# Editing a minibinder against a bacterial DUF1841 family protein

The target, a bacterial DUF1841 family protein or possibly one domain of it: MGNKTANLLLKSSRHHMHTIWEAAQKNEIDGLDEEDARLAQIMLEHEDEFHNEFEYADILEDYEFDPEREKNPFAHIIIHSVIENQLREKKPIEVYQFYNNMSNKKSNRHDTIHMISYIFIHFLYQTLKYKVPFDEAAYRKALKSFKDKKPEKVWPALEKGLDQFTSR

The starting design, an 84-residue minibinder with four helices: MSNLSEEERLEYLKEAIEEYAELFKDDGDYSPEDIVMALLKIASAASADNRNEGINLFVAKLKDYDIDLSDYLKSQHMAALRRS

Predicted structure:
Amino acid sequence: MGNKTANLLLKSSRHHMHTIWEAAQKNEIDGLDEEDARLAQIMLEHEDEFHNEFEYADILEDYEFDPEREKNPFAHIIIHSVIENQLREKKPIEVYQFYNNMSNKKSNRHDTIHMISYIFIHFLYQTLKYKVPFDEAAYRKALKSFKDKKPEKVWPALEKGLDQFTSR
Amino acid sequence: MSNLSEEERLEYLKEAIEEYAELFKDDGDYSPEDIVMALLKIASAASADNRNEGINLFVAKLKDYDIDLSDYLKSQHMAALRRS
């Protein structure tokens, strides 16, 4: 298993993303493994916003995205993939329940994925900050608590209320 | 969908986490972005049943090496999502 496994996983670098993007642009997604094929689809869905960053990913390896002024498209795509996988698998089921409720209330799909991502990243931040296990129970409880809000009220509630679910 | 059993998928995930840890420990040249991307890739690649275990194992390795990425993840959280 040696260095080849770790090197393959380190190909989650911008160079690997560029390879996936090239396959997507050539309509050759079938040649990618299942995970990379899903990333390709997510990248195509963000083409309007991130086309140049994906096109030139191999020469952007040293570029540092300013988090105050711009999105990091490579982090953004992976975060989408995490949530899309949870939604597809319906695990935890509260992700699907939140998504379904927002969809029934005519919330934009992209914005709904961002709402879920915000909740997930909040608890991942707690995990990294305090070096504790990921609090899935708190994650699920937060999703359940916000799912019945009107879409226009969700973002204010998330920005002010997520800390109440923190186990610390 | 992989044809591997959940147990086999977890073992591959553990091997990848250990090899990430060895690379990050030994080389010292990896940025906070590289390490956070590895964590997110683990969270994305893991099966539903193994996602939390994968995250927890990787974070435990970061703790063993005294690596703190929380400020980087918070920065990306604000940039990636807030501007919807």

The site is mostly helical. Binder helices 2 and 3 cover a nonpolar surface that includes the target's Phe74, Ile79, Val82 and Leu124, bordered by its charged Arg14, Glu89, Lys91 and Glu136. Binder helix 1 lies near the target's N-terminus, while helix 4 and the C-terminal tail follow the target from Lys129 back to His114.

Each reported effect rests on how a structure prediction model judges the interface, so structures and outcomes are computed, not measured. Every mutant is made from and compared with the template, the best design so far.

## Helix 2 and its neighbours

The first mutant combines E19S, L39W and S84V, and its predicted affinity is lower. The binder's Ser19 loses the contact Glu19 made with target Gly2, and Val84 finds no steady partner. Trp39 meets the same target residues as Leu39, Leu124 and Leu128, while binder Ala43 leaves target Val82. The bulky indole may be prying the surfaces apart, though it is not tested alone. The starting design remains the template.

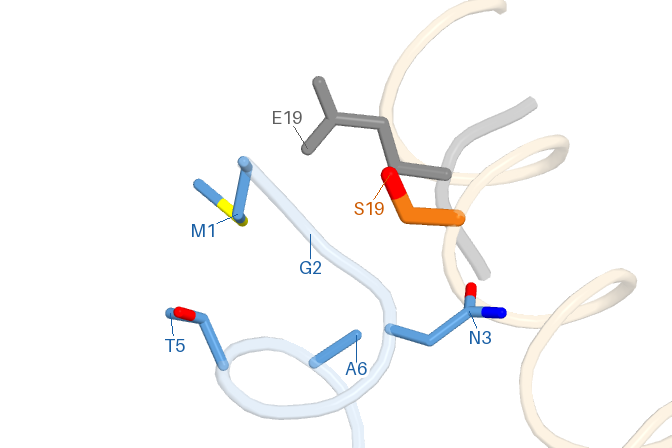
E19S near target Gly2, Thr5 and Ala6, with the old side chain in gray, the new one in orange and target residues in blue. Here and below, any dashes link polar atoms that lie close in one sampled model; a bond that most other predictions lack is treated as absent in the text.

With L39Y, D49L, I67L and K74V, predicted binding is far weaker. The complex cannot be modelled reliably, so only the old contacts offer clues. The binder's Asp49 formed a salt bridge with target Lys91, which leucine cannot do, and its Lys74 lay against target Tyr125. Ile67 only grazed target Lys131. Position 39 again receives an aromatic ring, possibly too large for its place between two target leucines.

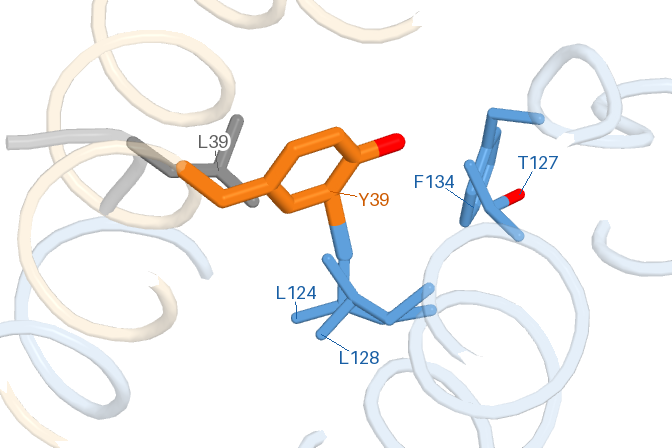
L39Y beside target Leu124, Thr127, Leu128 and Phe134.

Y20F, L40A, N56V and H77Y together are predicted to impair binding severely. This pose is also too uncertain to read. In the template, Tyr20 rests on target Leu9 and Leu10, and Leu40 covers target Ile78 and Ile79, a job for which alanine is short. The binder's Asn56 and His77 hydrogen-bond to the backbones of target Phe134 and Tyr118, respectively. Any of these could be the costly change.

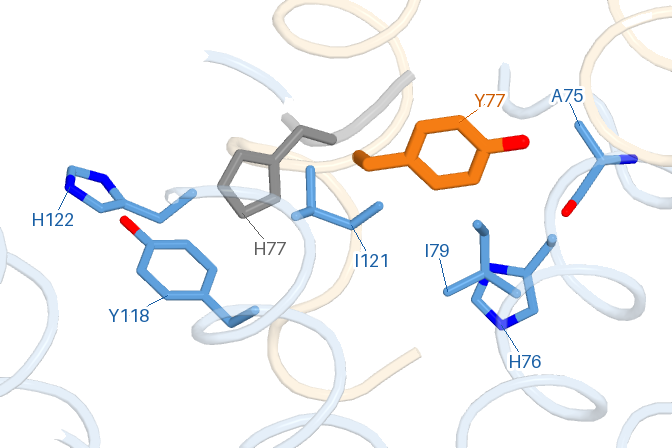
H77Y among target Ile79, Tyr118, Ile121 and His122.

The modelled interaction gets much weaker with M37V, A45N, N56L and A79N. The binder's Met37 spanned target Phe74, Ala75 and Ile78, but the shorter valine reaches only Ile78. Leu56, with no polar side chain, loses the hydrogen bond to the target's Phe134 backbone. Binder Asn45 merely brushes target Glu35, and a new bond from Asn79 to the backbone of target Pro67 apparently does not cover the losses.

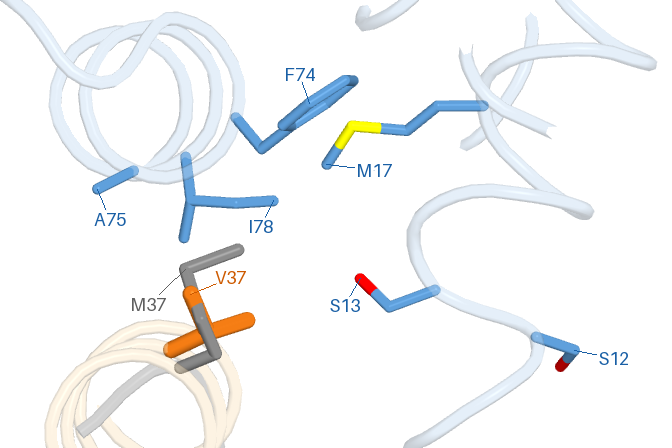
M37V facing target Phe74, Ala75 and Ile78.

## The rim of the site

Q76T leaves predicted affinity about the same. The binder's Gln76 only skimmed target Pro67, Asn72 and Ala75, and threonine skims the first two, so little seems to depend on this side chain. A salt bridge appears between binder Asp68 and target Lys131 without evident benefit. The template is unchanged.

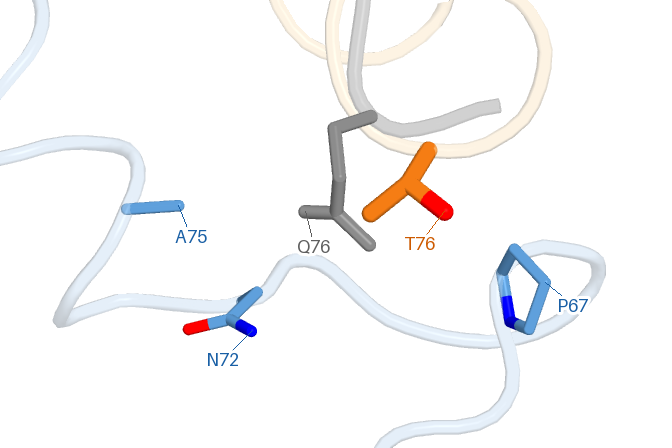
Q76T near target Pro67, Asn72 and Ala75.

For the mutant carrying Y12F, A43W, A45N and S75V, predicted binding is weaker. The binder's Trp43 extends past target Val82 to Phe120 and Phe134, and its Asn45 hydrogen-bonds to target Glu35. Phe12 stays out of steady contact, and Val75 keeps serine's contact with target Pro67. Meanwhile the binder's Asp49, Arg51 and Asn52 each lose an interaction. Tryptophan may overfill the space and displace the start of helix 3.

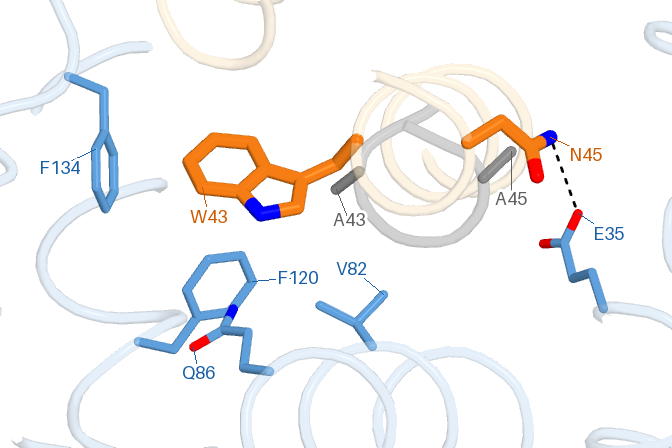
A43W and A45N with target Glu35, Val82, Phe120 and Phe134.

A48G is predicted to improve binding. In the loop after helix 2, the binder's Ala48 leaned on target Glu89 and Lys91, whereas Gly48 makes a backbone hydrogen bond to Glu89. Glycine allows backbone angles that other residues resist, which probably lets the loop settle closer. Binder Leu40 also picks up target Ala75. This mutant becomes the template.

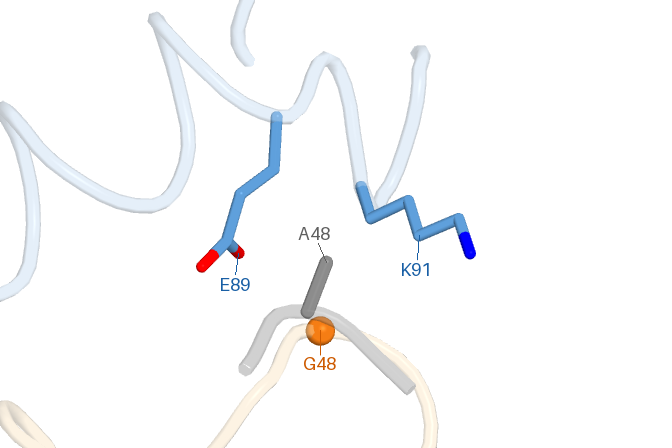
A48G beside target Glu89 and Lys91.

Predicted affinity is lower after M37L, I42M and R83Q. The binder's Leu37 keeps target Phe74 and Ala75 and adds Ile78, Met42 makes no steady contact, and Gln83 is as peripheral as arginine was. The binder's Leu40, Lys41 and Ser44 each lose a contact while helix 1 gains some. This may reflect a poorer seating of helix 2, but the contacts give no clear cause.

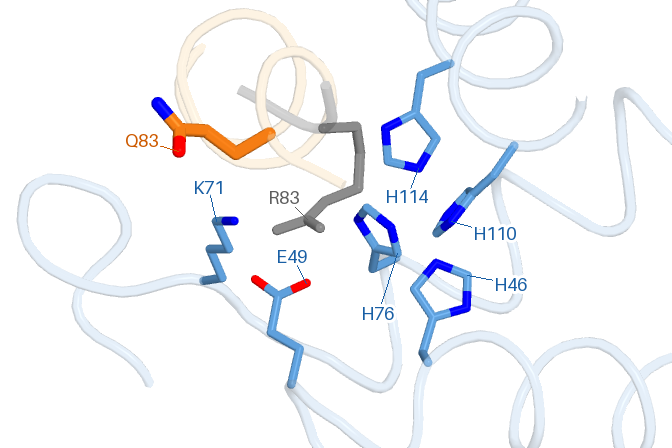
R83Q near target Glu49, Lys71 and His114.

## The tail and the nonpolar core

The modelled interaction gets stronger with A43I, A80L and L81F. The pose shifts, and the binder's Ile43 bridges target Val82 and Leu124. In the tail, Ala80 touched only target Tyr118, while Leu80 reaches Asn72, Ala75, Ile121 and Tyr125 and bonds through the backbone to His76. Binder Leu81 had been lying against target Tyr118, Trp155 and Glu159. Phe81 instead nestles among target His76, Ile79, His114, Ser117, Tyr118 and Ile121.

Burying more nonpolar surface is the likely benefit, and it comes despite the loss of the salt bridge from binder Asp49. All three edits enter the template.

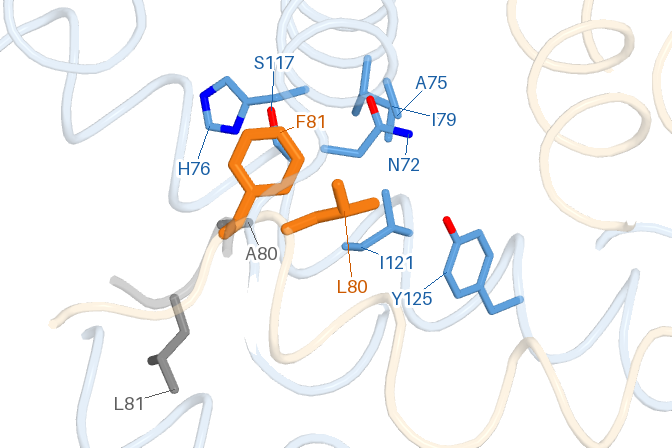
L81F and A80L among target Asn72, Ala75, His76, Ile79, Ser117, Ile121 and Tyr125.

Y30T, S47D, I55Q and R82Q make predicted binding far weaker. Binder positions 30, 47 and 82 have little or no contact before or after, which points to position 55. There isoleucine lay on target Leu124 and Phe134, and glutamine keeps only Phe134 while bringing a polar amide into a greasy patch. Asp47 may add repulsion near target Glu89, whose salt bridge with binder Arg51 disappears.

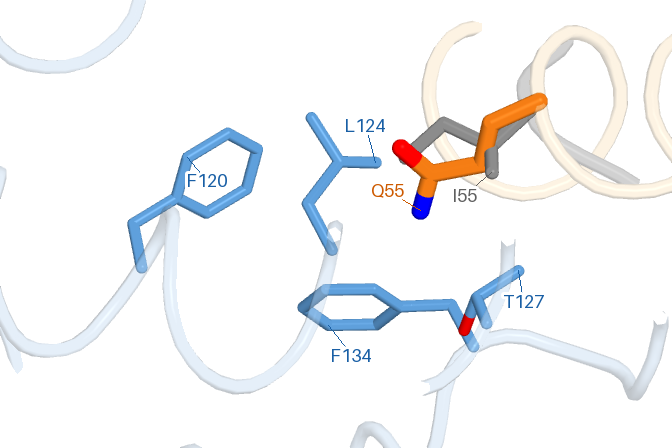
I55Q beside target Phe120, Leu124, Thr127 and Phe134.

With I43A, Q76K and L80G, predicted affinity is essentially unchanged. The binder's Ala43 gives up target Leu124, Lys76 leaves target Pro67 and Tyr125, and Gly80 sheds leucine's packing. Restored polar contacts, from binder Ser44 to target Ser81 and from binder Asp49 to target Lys91, may compensate. Since Phe81 is still present, it may account for much of the earlier gain. The template keeps Ile43, Gln76 and Leu80.

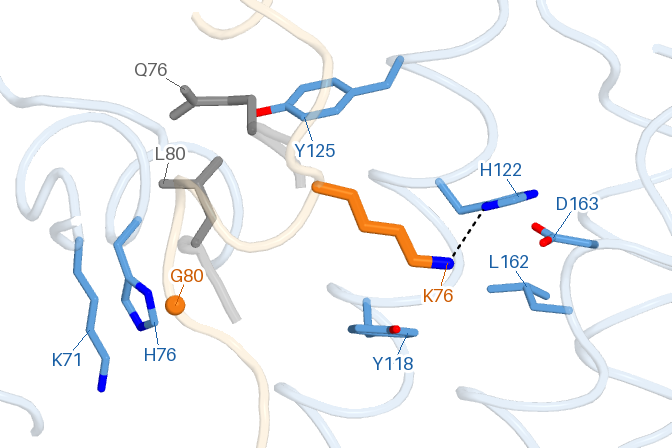
L80G and Q76K near target Lys71, His76, Tyr118, His122 and Tyr125.

The combination of A16G, N52Y, L62S and F81A is predicted to impair binding. The binder's Ala81 leaves the phenylalanine's pocket for target Tyr118, Trp155 and Glu159, and Leu80 loses contacts too. Tyr52 reaches target Phe134 but drops asparagine's hydrogen bond to Glu136. Binder Ser62 gains a backbone bond to target Lys131, while Gly16 stays peripheral and may loosen helix 1. The vacated pocket is a plausible cause, though not an isolated one.

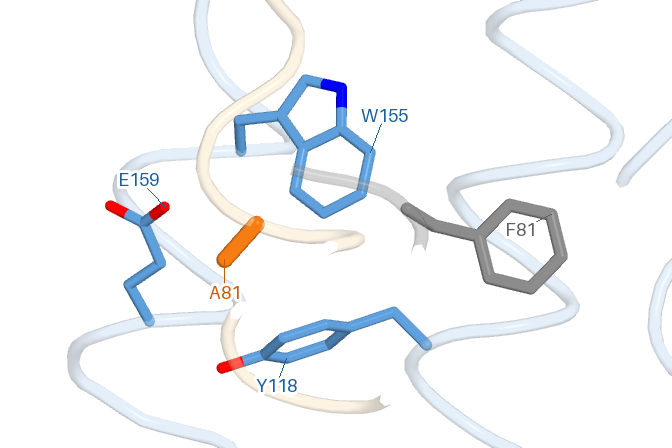
F81A with target Tyr118, Trp155 and Glu159, the old binder laid onto the new pose.

## Helix 4 and the surrounding contacts

S70A lowers predicted affinity. The binder's Ser70 hydrogen-bonded to the backbone of target Lys129. Alanine rests against target Tyr125, Leu128 and Lys129 but has no hydroxyl, and the nearby backbone bond from binder Ile67 to target Lys131 also vanishes. Serine probably helps position this end of helix 4, and it stays in the template.

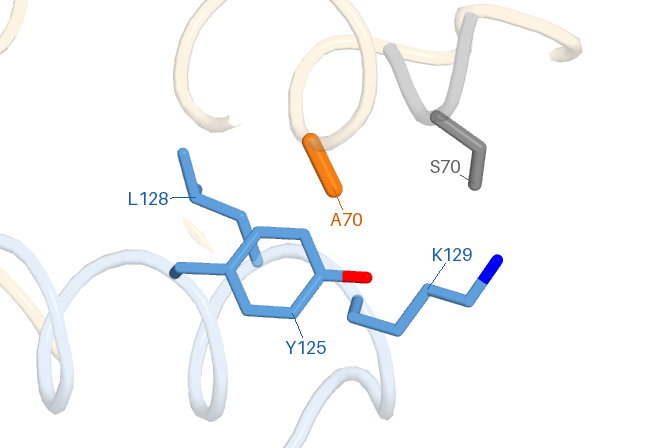
S70A beside target Tyr125, Leu128 and Lys129, with the old binder laid onto the new pose.

When I43Q, A45L, A46S and L62E are introduced, the modelled interaction gets much weaker. The pose moves, and the binder's Gln43 trades target Leu124 for Phe120, placing an amide among nonpolar side chains where it is probably costly to bury. Binder Leu45 presses on the charged target Glu35, and Ile55 loses target Phe134. Ser46 and Glu62 have little or no contact.

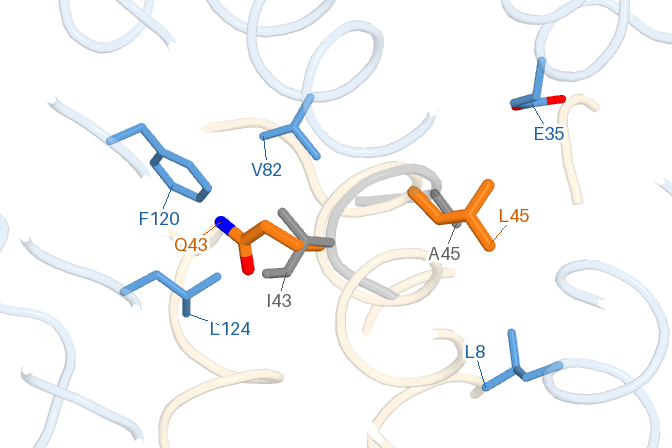
I43Q and A45L with target Leu8, Glu35, Val82, Phe120 and Leu124.

Predicted binding is weaker for R51K, H77R and F81H. The binder's Lys51 pairs with target Glu136, abandoning arginine's salt bridge to Glu89 and its bond to the Lys91 backbone. Binder Arg77 hydrogen-bonds to target Tyr118 and His122. His81, like Ala81, sits by target Trp155 and Glu159, and it bonds to the latter. A smaller, more polar ring seems unable to hold the tail where phenylalanine does.

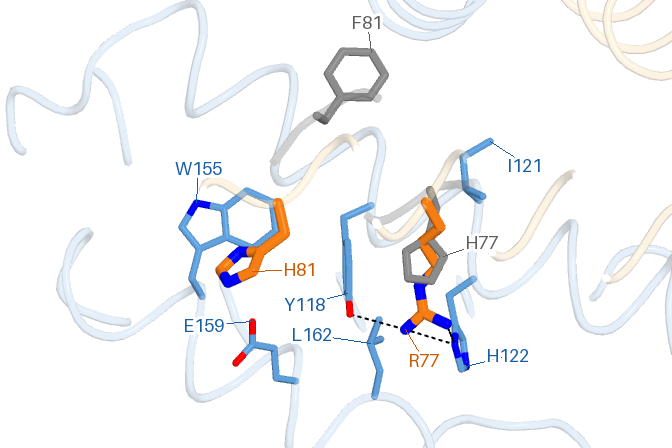
F81H and H77R with target Tyr118, His122, Trp155 and Glu159, the old binder laid onto the new pose.

L73M, S75K, Q76L and A79L give a higher predicted affinity. The binder's flexible Met73 keeps target Tyr125 and Leu128 and exchanges Lys129 for the nonpolar Leu124. Lys75 forms a salt bridge with target Glu68, which serine only touched. Leu79 lies along target Arg69 and Glu70, where alanine hardly reached, while Leu76 makes less contact than glutamine did.

A closer fit to this target loop may explain the gain, but no edit can be credited alone. Binder Ser70 loses its hydrogen bond here, so that bond cannot be essential. All four edits are kept.

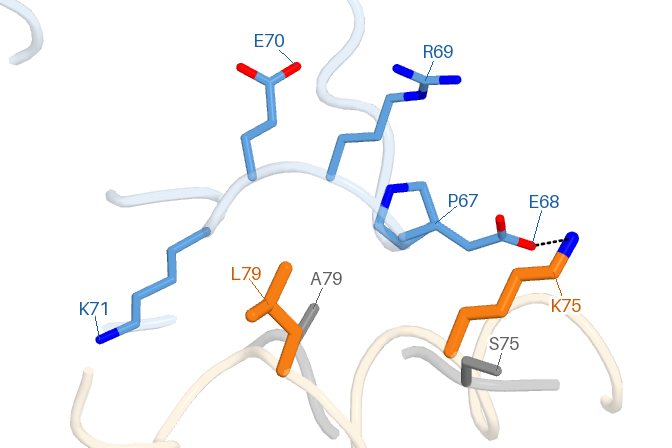
A79L and S75K along the target loop from Pro67 to Lys71.

## The whole interface

The best design carries A43I, A48G, L73M, S75K, Q76L, A79L, A80L and L81F. Its interface is modelled with confidence, and its predicted binding is far stronger than that of the starting design.

Its sequence: MSNLSEEERLEYLKEAIEEYAELFKDDGDYSPEDIVMALLKIISAASGDNRNEGINLFVAKLKDYDIDLSDYMKKLHMLLFRRS

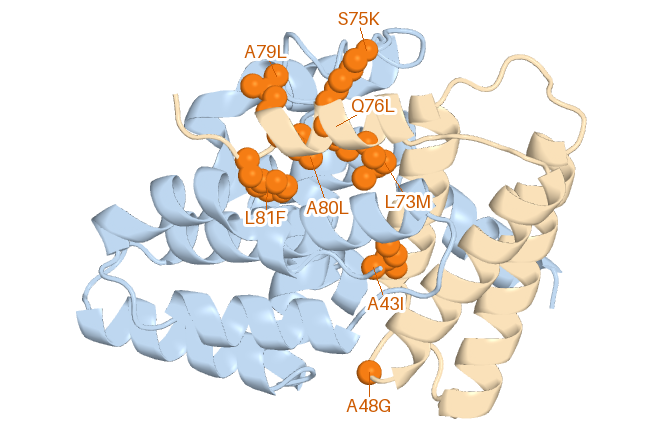
The final complex, with the target in pale blue, the binder in pale orange and side chains that differ from the start as orange spheres.

The predictions favor a core of medium-sized nonpolar side chains. Binder Met37 and Leu40 cover target Phe74, Ala75 and Ile79, while binder Leu39, Ile43, Ile55 and Met73 converge on target Leu124. In the tail, they favor phenylalanine at binder position 81, against target His76, Ile79, His114 and Ser117.

At the edges, the best-supported choices are glycine at binder position 48 and serine at 70, each compared with alanine by a single edit. The favored design also pairs binder Glu33, Arg51 and Lys75 with target Arg14, Glu89 and Glu68, respectively, and keeps binder Asn56 and His77 bonded to the target backbone.

The predictions argue against large aromatics at binder position 39, tryptophan at 43, glutamine at 43 or 55, larger residues at 45, and alanine or histidine at 81. These warnings are inferences, because each comes from mutants with several edits.